Substitutions in a minibinder against Ligilactobacillus acylphosphatase

The target is acylphosphatase from Ligilactobacillus.

Target sequence: MFESLVKKLQKIYLHSSVTTVPIPDFKETAPERRRILFTGIVQGVGFRYQAKLLADRLFLSGWVKNLPNGQVEMVVQGAPEKIDFLISQMQHTGRIKISRIQTHLLEVDWTEAGFKILS

Starting binder sequence: SENEKKIAALRVLKDAVEALFRGLKGQVGDAYKANAGDKEMKAFLIKVYAALSREPTLIDQPISDRIEELEDEDAQ

Modelled complex:
């Protein structure tokens, strides 16, 4: 109960914090699709949930999942400025500590829709 | 239960909406590739793509919210 309640309260707090972030007025630009590996204190700290909430507000598509080696893997597609904004916001959460970001360009999947948390 | 039938119908509708928008986005992608030398057409198609990325949220969210309500009713 106490551990479950603490995790629920942390999720509510993170949700409120993320949903109030001001979103810049981005220009309509050609989409880019990136595979990104995040290294650091990125698991168990609300990373995937924050990414999902921001990606939905930015209308980015893709997914995010934890890797067994402790990294977080993300595939994200949309306007490059929106993707850069997402990444910058992930670095501003105090519980998340990103020490390295590795990026690989992928072919655009025009039909991809929505942003999902994979387990 | 009656709610399970309603949820099933709403999931079918949600899937159909998602499939429709996926198809439209694919057609935009095809047109974009076919117009590689036309800067004005490409800029227009990017605007259409952006709109198609936003529009499903207006439809999907009410459907998902209703599914959640029905699931919560069954949990009580």
């Amino acid at each position: 109960m106490f551990e479950s309640l603490v995790k629920k309260l942390q999720k509510i707090y993170l949700h409120s914090s993320v949903t109030t972030v001001p979103i810049p007025d981005f220009k309509e630009t050609a989409p880019e699709r990136r595979r990104i590996l995040f290294t650091g204190i990125v698991q168990g700290v609300g990373f995937r949930y924050q990414a999902k909430l921001l990606a939905d507000r930015l209308f980015l598509s893709g997914w995010v999942k934890n890797l067994p080696n402790g990294q977080v893997e993300m595939v994200v597609q949309g306007a490059p400025e929106k993707i850069d904004f997402l990444i910058s916001q992930m670095q501003h959460t105090g519980r998340i500590k990103i020490s390295r970001i590795q990026t690989h360009l992928l072919e655009v999947d025009w039909t991809e829709a929505g942003f999902k948390i994979l387990s | 239960s009656e709610n399970e039938k309603k949820i099933a119908a709403l999931r079918v509708l949600k899937d159909a909406v998602e499939a429709l928008f996926r198809g439209l986005k694919g057609q935009v992608g095809d047109a974009y590739k076919a117009n590689a030398g036309d800067k004005e057409m490409k800029a227009f198609l990017i605007k259409v793509y952006a709109a198609l990325s936003r529009e499903p949220t207006l439809i999907d969210q009410p459907i998902s919210d209703r599914i959640e309500e029905l699931e919560d009713e069954d949990a009580q």

Every structure and outcome here is a computed prediction, not a laboratory measurement.

Q: The starting binder is the first template. Its Gln61, in helix 2, has no steady target contact. What does changing glutamine 61 to threonine do?

A: The substitution is predicted to be harmless, and the template stays. Thr61 also finds no partner, which probably explains the lack of effect.

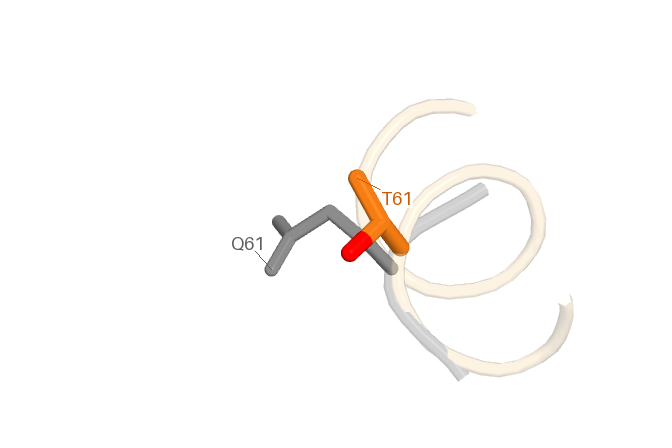
Glutamine 61 to threonine, with the old side chain gray and the new one orange; target residues, otherwise blue, are too distant to be drawn. Each close-up shows one of several predicted models, with close polar atoms joined by dashes; the text follows the consensus of the predictions, so the two can differ.

Q: Binder Tyr49 rests against target Pro31 and Trp110 and hydrogen-bonds to Gln77. Binder Ala50 meets target Glu28, and binder Ser53 grazes target Phe59. What follows from changing tyrosine 49 to arginine, alanine 50 to leucine and serine 53 to glycine?

A: Computed binding goes down sharply. The mutant has no reliable placement on the target and is dropped. Losing the aromatic ring may matter, but the three effects cannot be separated.

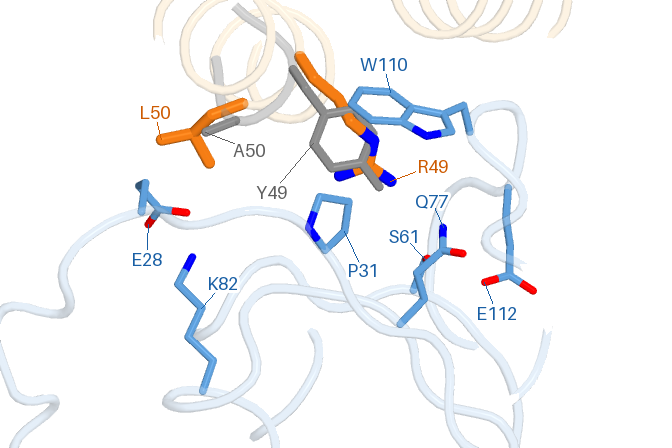
Tyrosine 49 to arginine and alanine 50 to leucine, with target residues including Glu28, Pro31, Gln77 and Trp110.

Q: Binder Gly29 and Ser53 brush target Trp110 and Phe59, respectively, while binder Ile46 lies against target Glu28, Thr29, Ala30 and Trp110. What about glycine 29 to valine, isoleucine 46 to threonine and serine 53 to methionine?

A: The combination is predicted to be very harmful, so the template stays. No dependable bound arrangement emerges. Threonine offers less nonpolar surface and valine may crowd the interface, but no substitution can be singled out.

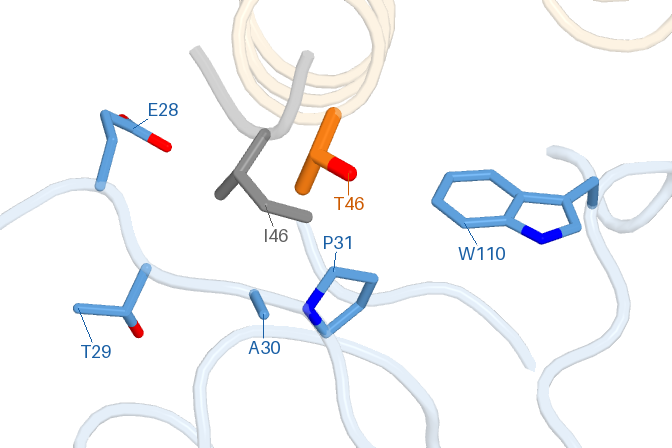
Isoleucine 46 to threonine, with target Glu28, Thr29, Ala30, Pro31 and Trp110.

Q: Binder Gly29, in helix 1, only just reaches target Trp110. How does glycine 29 to tyrosine fare?

A: The mutant is expected to be a weaker binder and is set aside. Its placement is uncertain. Having no side chain, glycine may leave room for the target's tryptophan that a bulky ring would take away.

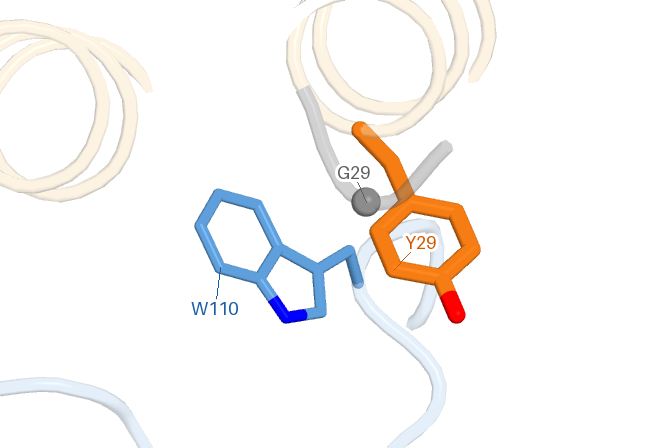
Glycine 29 to tyrosine, beside target Trp110.

Q: Binder Ala50, in helix 2, sits against target Glu28. What is the effect of alanine 50 to asparagine?

A: The modelled interface deteriorates, and alanine stays. Asn50 still meets target Glu28, so the contacts do not explain the loss. A larger, polar group may be harder to accommodate here.

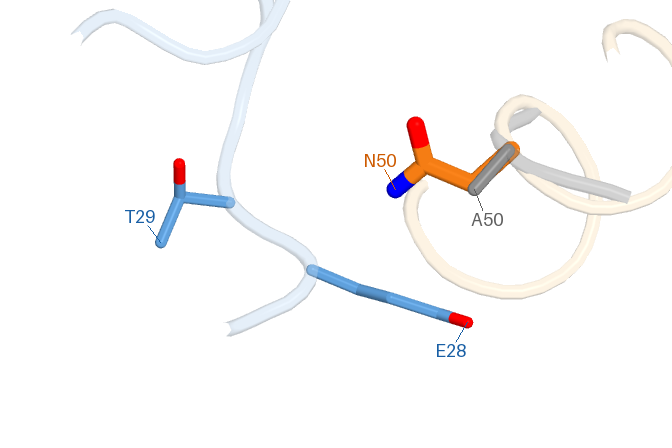
Alanine 50 to asparagine, with target Glu28 and Thr29.

Q: Binder Tyr49, in helix 2, contacts target Pro31, Trp110 and Gln77. What happens with tyrosine 49 to isoleucine?

A: This is predicted to impair binding and is not kept. The mutant cannot be placed with confidence. Isoleucine is nonpolar but lacks a flat ring and a hydroxyl, which suggests that hydrophobicity alone is insufficient here.

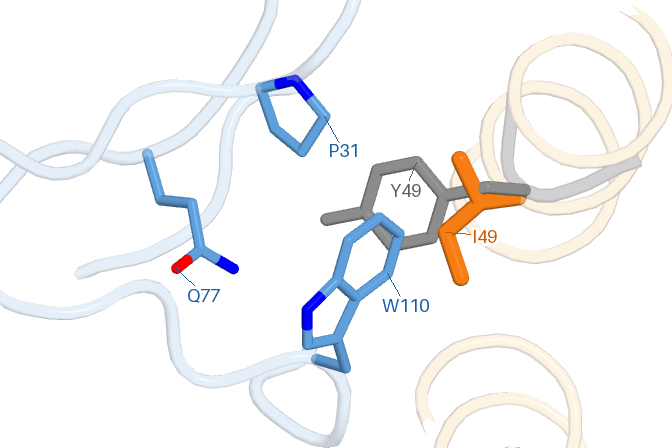
Tyrosine 49 to isoleucine, with target Pro31, Gln77 and Trp110.

Q: Binder Tyr32, in helix 1, leans on target Trp110. What does tyrosine 32 to alanine do?

A: Computed binding goes down steeply, and tyrosine stays. No convincing complex is predicted. A methyl group probably cannot replace the broad contact between two aromatic side chains.

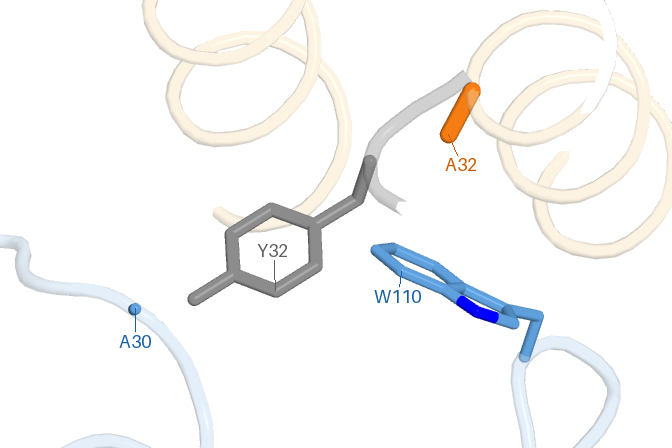
Tyrosine 32 to alanine, with target Ala30 and Trp110.

Q: Binder Ala19, in helix 1, has no regular partner on the target. How does alanine 19 to lysine compare?

A: Computed binding is about level, and the template is unchanged. Lys19 makes no steady contact either. Binder Arg22 loses its packing against target Thr111, apparently at little cost.

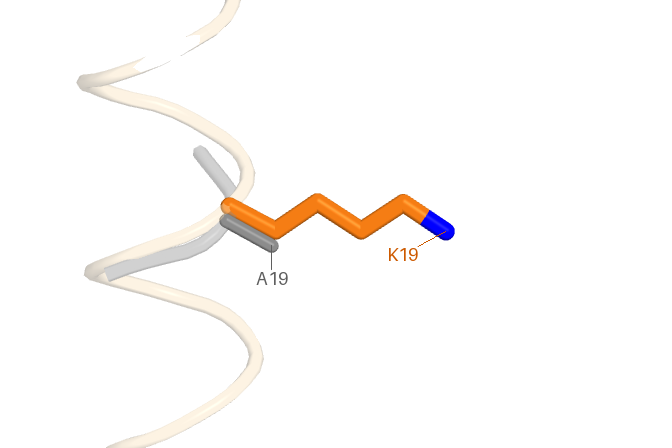
Alanine 19 to lysine, with no target residue near enough to show.

Q: Binder Gly29 skims target Trp110, and binder Tyr32 presses against it. Binder Arg54 forms a salt bridge with target Glu28 and touches Phe59. What comes of glycine 29 to serine, tyrosine 32 to alanine and arginine 54 to lysine?

A: The mutant is expected to be a far weaker binder and is discarded. Its bound position is unresolved. Removing the Tyr32 ring is very costly alone and could account for this, leaving the other two substitutions unjudged.

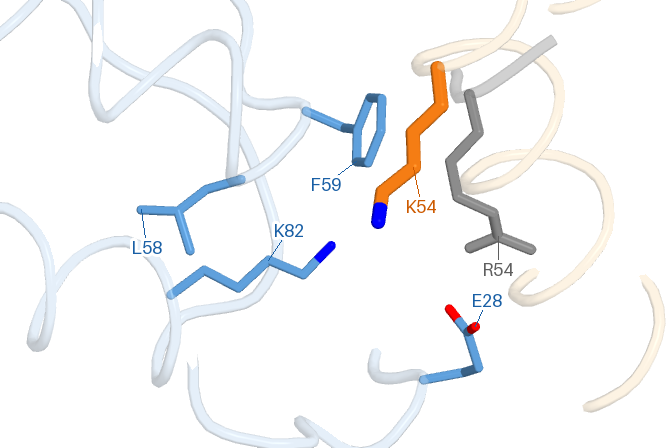
Arginine 54 to lysine, overlaid on the template's pose, with target Glu28, Leu58, Phe59 and Lys82.

Q: Binder Ser53, in helix 2, makes glancing contact with target Phe59. What about serine 53 to lysine?

A: The substitution is predicted to be helpful, and this mutant becomes the template. Lys53 lies near target Lys82, a normally unfavorable pairing of like charges, so its own contacts do not explain the gain. Elsewhere, binder Lys25 now meets target Thr111, and binder Tyr49 trades its hydrogen bond with target Gln77 for one with the Trp110 backbone. A small shift in seating may be responsible.

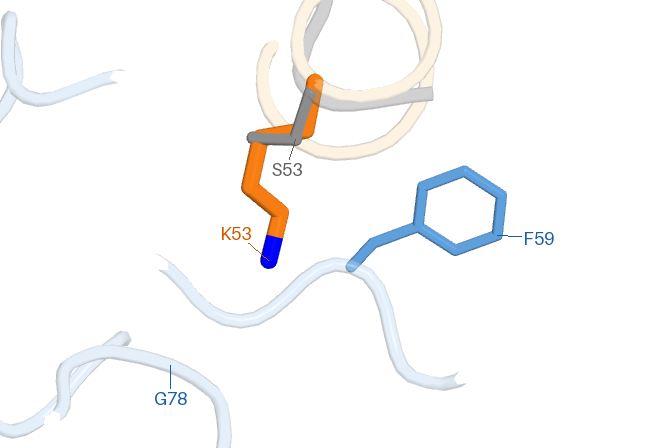
Serine 53 to lysine, with target Phe59 and Gly78.

Q: Binder Lys53 now sits close to target Lys82. What does lysine 53 to isoleucine do?

A: The modelled interface improves, and Ile53 enters the template. Both it and binder Thr57 settle against target Phe59. The likely benefit is that charge repulsion gives way to a nonpolar side chain suited to an aromatic surface.

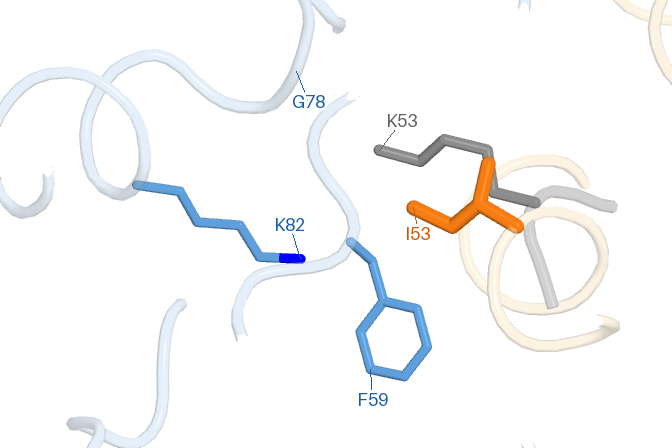
Lysine 53 to isoleucine, with target Phe59, Gly78 and Lys82.

Q: Binder Tyr32 and Tyr49 both touch target Trp110, the latter also meeting target Pro31. Binder Ala75, at the end of helix 2, has no steady contact. What follows from tyrosine 32 to arginine, tyrosine 49 to glutamate and alanine 75 to tyrosine?

A: Together they are predicted to impair binding severely, and none is kept. The complex cannot be modelled reliably. Charged groups probably suit the tryptophan and proline surface poorly, although the individual effects are not isolated.

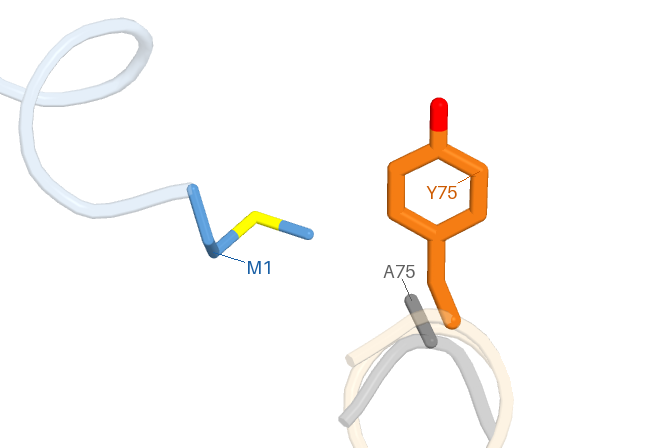
Alanine 75 to tyrosine, overlaid on the template's pose, near target Met1.

Q: Binder Pro56, in helix 2, makes no consistent target contact. How does proline 56 to tyrosine fare?

A: It is predicted to be harmful, and the template keeps proline. Tyr56 reaches target Ala113 and Gly114, binder Glu18 touches target Ala113 and forms a salt bridge with Lys116, and binder Tyr49 regains its hydrogen bond to target Gln77. These added contacts leave the decline unexplained.

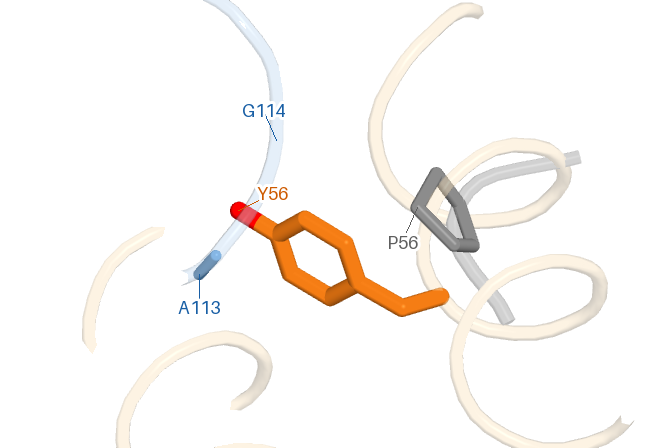
Proline 56 to tyrosine, with target Ala113 and Gly114.

Q: In helix 1, binder Ala9 has no steady partner, while binder Lys25 touches target Thr111 and hydrogen-bonds to the Glu112 backbone. In helix 2, binder Lys47 grazes target Glu28. What happens with alanine 9 to glutamate, lysine 25 to leucine and lysine 47 to glutamine?

A: Computed binding goes up, and all three join the template. Leu25 keeps the packing against target Thr111 without the hydrogen bond, Glu9 has no steady contact, and Gln47 still only grazes target Glu28. Binder Tyr49 recovers its bond to target Gln77, and binder Pro56 now meets target Ala113 and Gly114. Leucine may seat the binder better on this loop, but the credit belongs to the set.

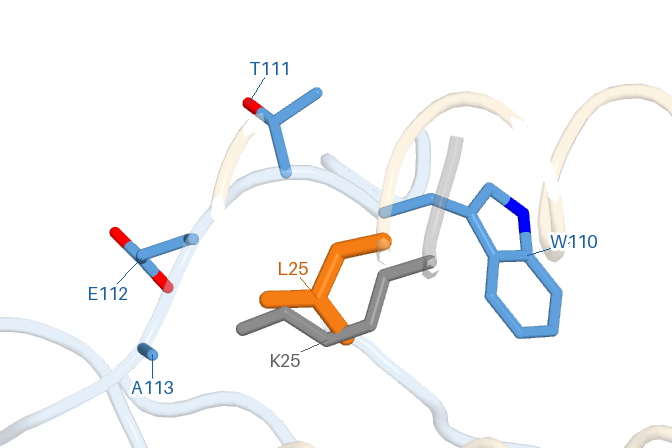
Lysine 25 to leucine, with target Trp110, Thr111, Glu112 and Ala113.

Q: Binder Ser64, in helix 2, lightly brushes target Glu3. What is the effect of serine 64 to arginine?

A: It is predicted to be harmless but no help, so serine stays. Despite the nearby opposite charge, Arg64 forms no lasting contact, which probably explains why little changes.

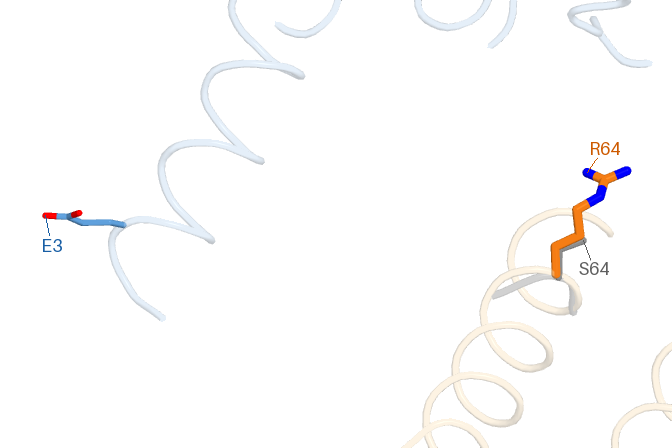
Serine 64 to arginine, near target Glu3.

Q: Binder Ile53 rests on target Phe59. How does isoleucine 53 to methionine compare?

A: The modelled interface deteriorates, and isoleucine stays. Met53 touches target Ser61 and Ala113 instead of Phe59, and binder Ile46 loses contact with target Trp110. The longer, more flexible chain seems to stray from the ring that isoleucine covers.

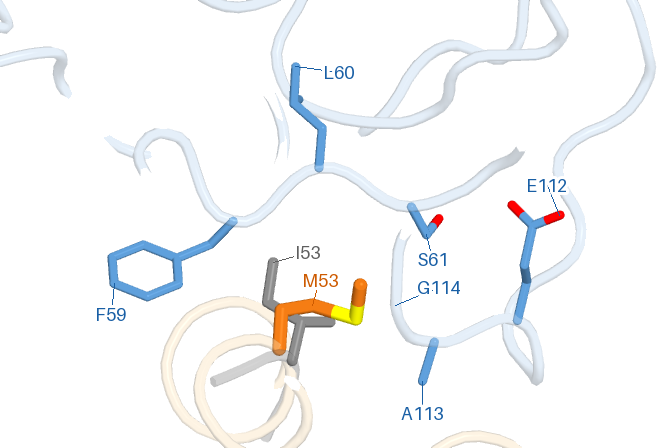
Isoleucine 53 to methionine, with target residues including Phe59, Ser61 and Ala113.

Q: In the current template, binder Pro56 lies against target Ala113 and Gly114. What does proline 56 to tyrosine do here?

A: It is predicted to improve binding and is kept. Tyr56 holds the same partners. Binder Glu18 gains a salt bridge with target Lys116, binder Leu25 reaches target Ala113, and binder Gln47 hydrogen-bonds to the target's Glu28 backbone, though binder Ile46 parts from target Trp110. The same substitution is unfavorable without Glu9, Leu25 and Gln47, so its value appears to depend on them, perhaps because they already bring position 56 against the loop.

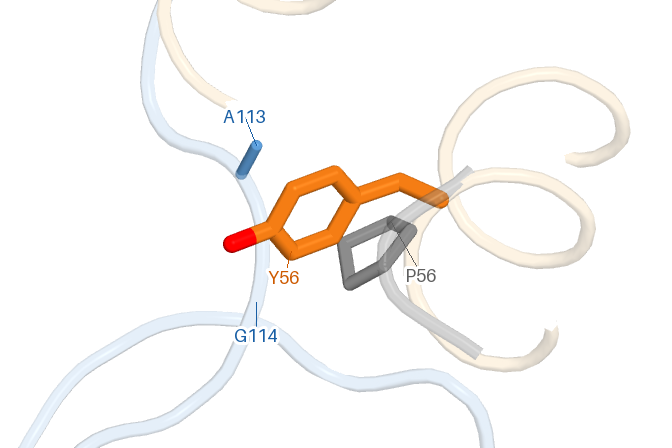
Proline 56 to tyrosine, beside target Ala113 and Gly114.

This last mutant is the best design overall and is expected to be a far stronger binder than the start. It carries alanine 9 to glutamate, lysine 25 to leucine, lysine 47 to glutamine, serine 53 to isoleucine and proline 56 to tyrosine.

Final binder sequence: SENEKKIAELRVLKDAVEALFRGLLGQVGDAYKANAGDKEMKAFLIQVYAALIREYTLIDQPISDRIEELEDEDAQ

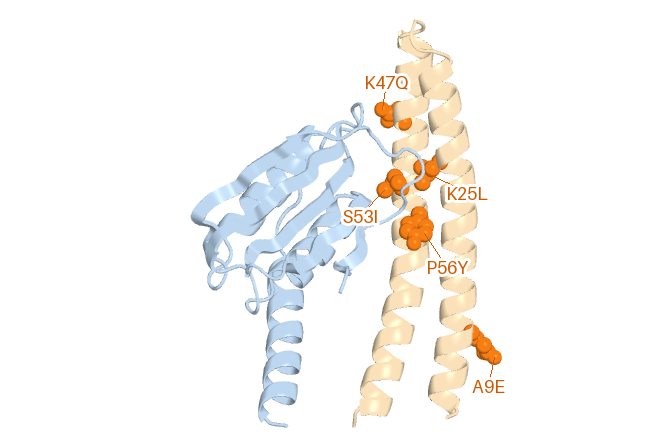
The final complex, with the target pale blue, the binder pale orange and the side chains that differ from the start as orange spheres.

Against this target, the predictions favor aromatic side chains around Trp110. Binder Tyr32 and Tyr49 supply them, with Tyr49 also covering target Pro31 and hydrogen-bonding to Gln77. At target Phe59, they favor a branched, nonpolar isoleucine at binder position 53, joined by binder Arg54, Thr57 and Leu58. Along the target loop from Thr111 to Gly114, they favor binder Leu25 and Tyr56, although leucine is tested only in a group and tyrosine helps only with that group present.

Binder Ile46 adds packing against target Thr29 and Ala30. Polar contacts also appear in the final model, none tested alone: binder Glu18, Arg22, Gln47 and Glu68 pair with target Lys116, Thr111, the Glu28 backbone and Lys11, respectively.

The predictions favor keeping binder Gly29 and Ala50 small. They argue against replacing the rings at positions 32 and 49 with aliphatic or, less certainly, charged groups, and against methionine in place of Ile53. The substitutions tried at binder positions 19, 61 and 64, which have little or no target contact, leave computed binding about where it is.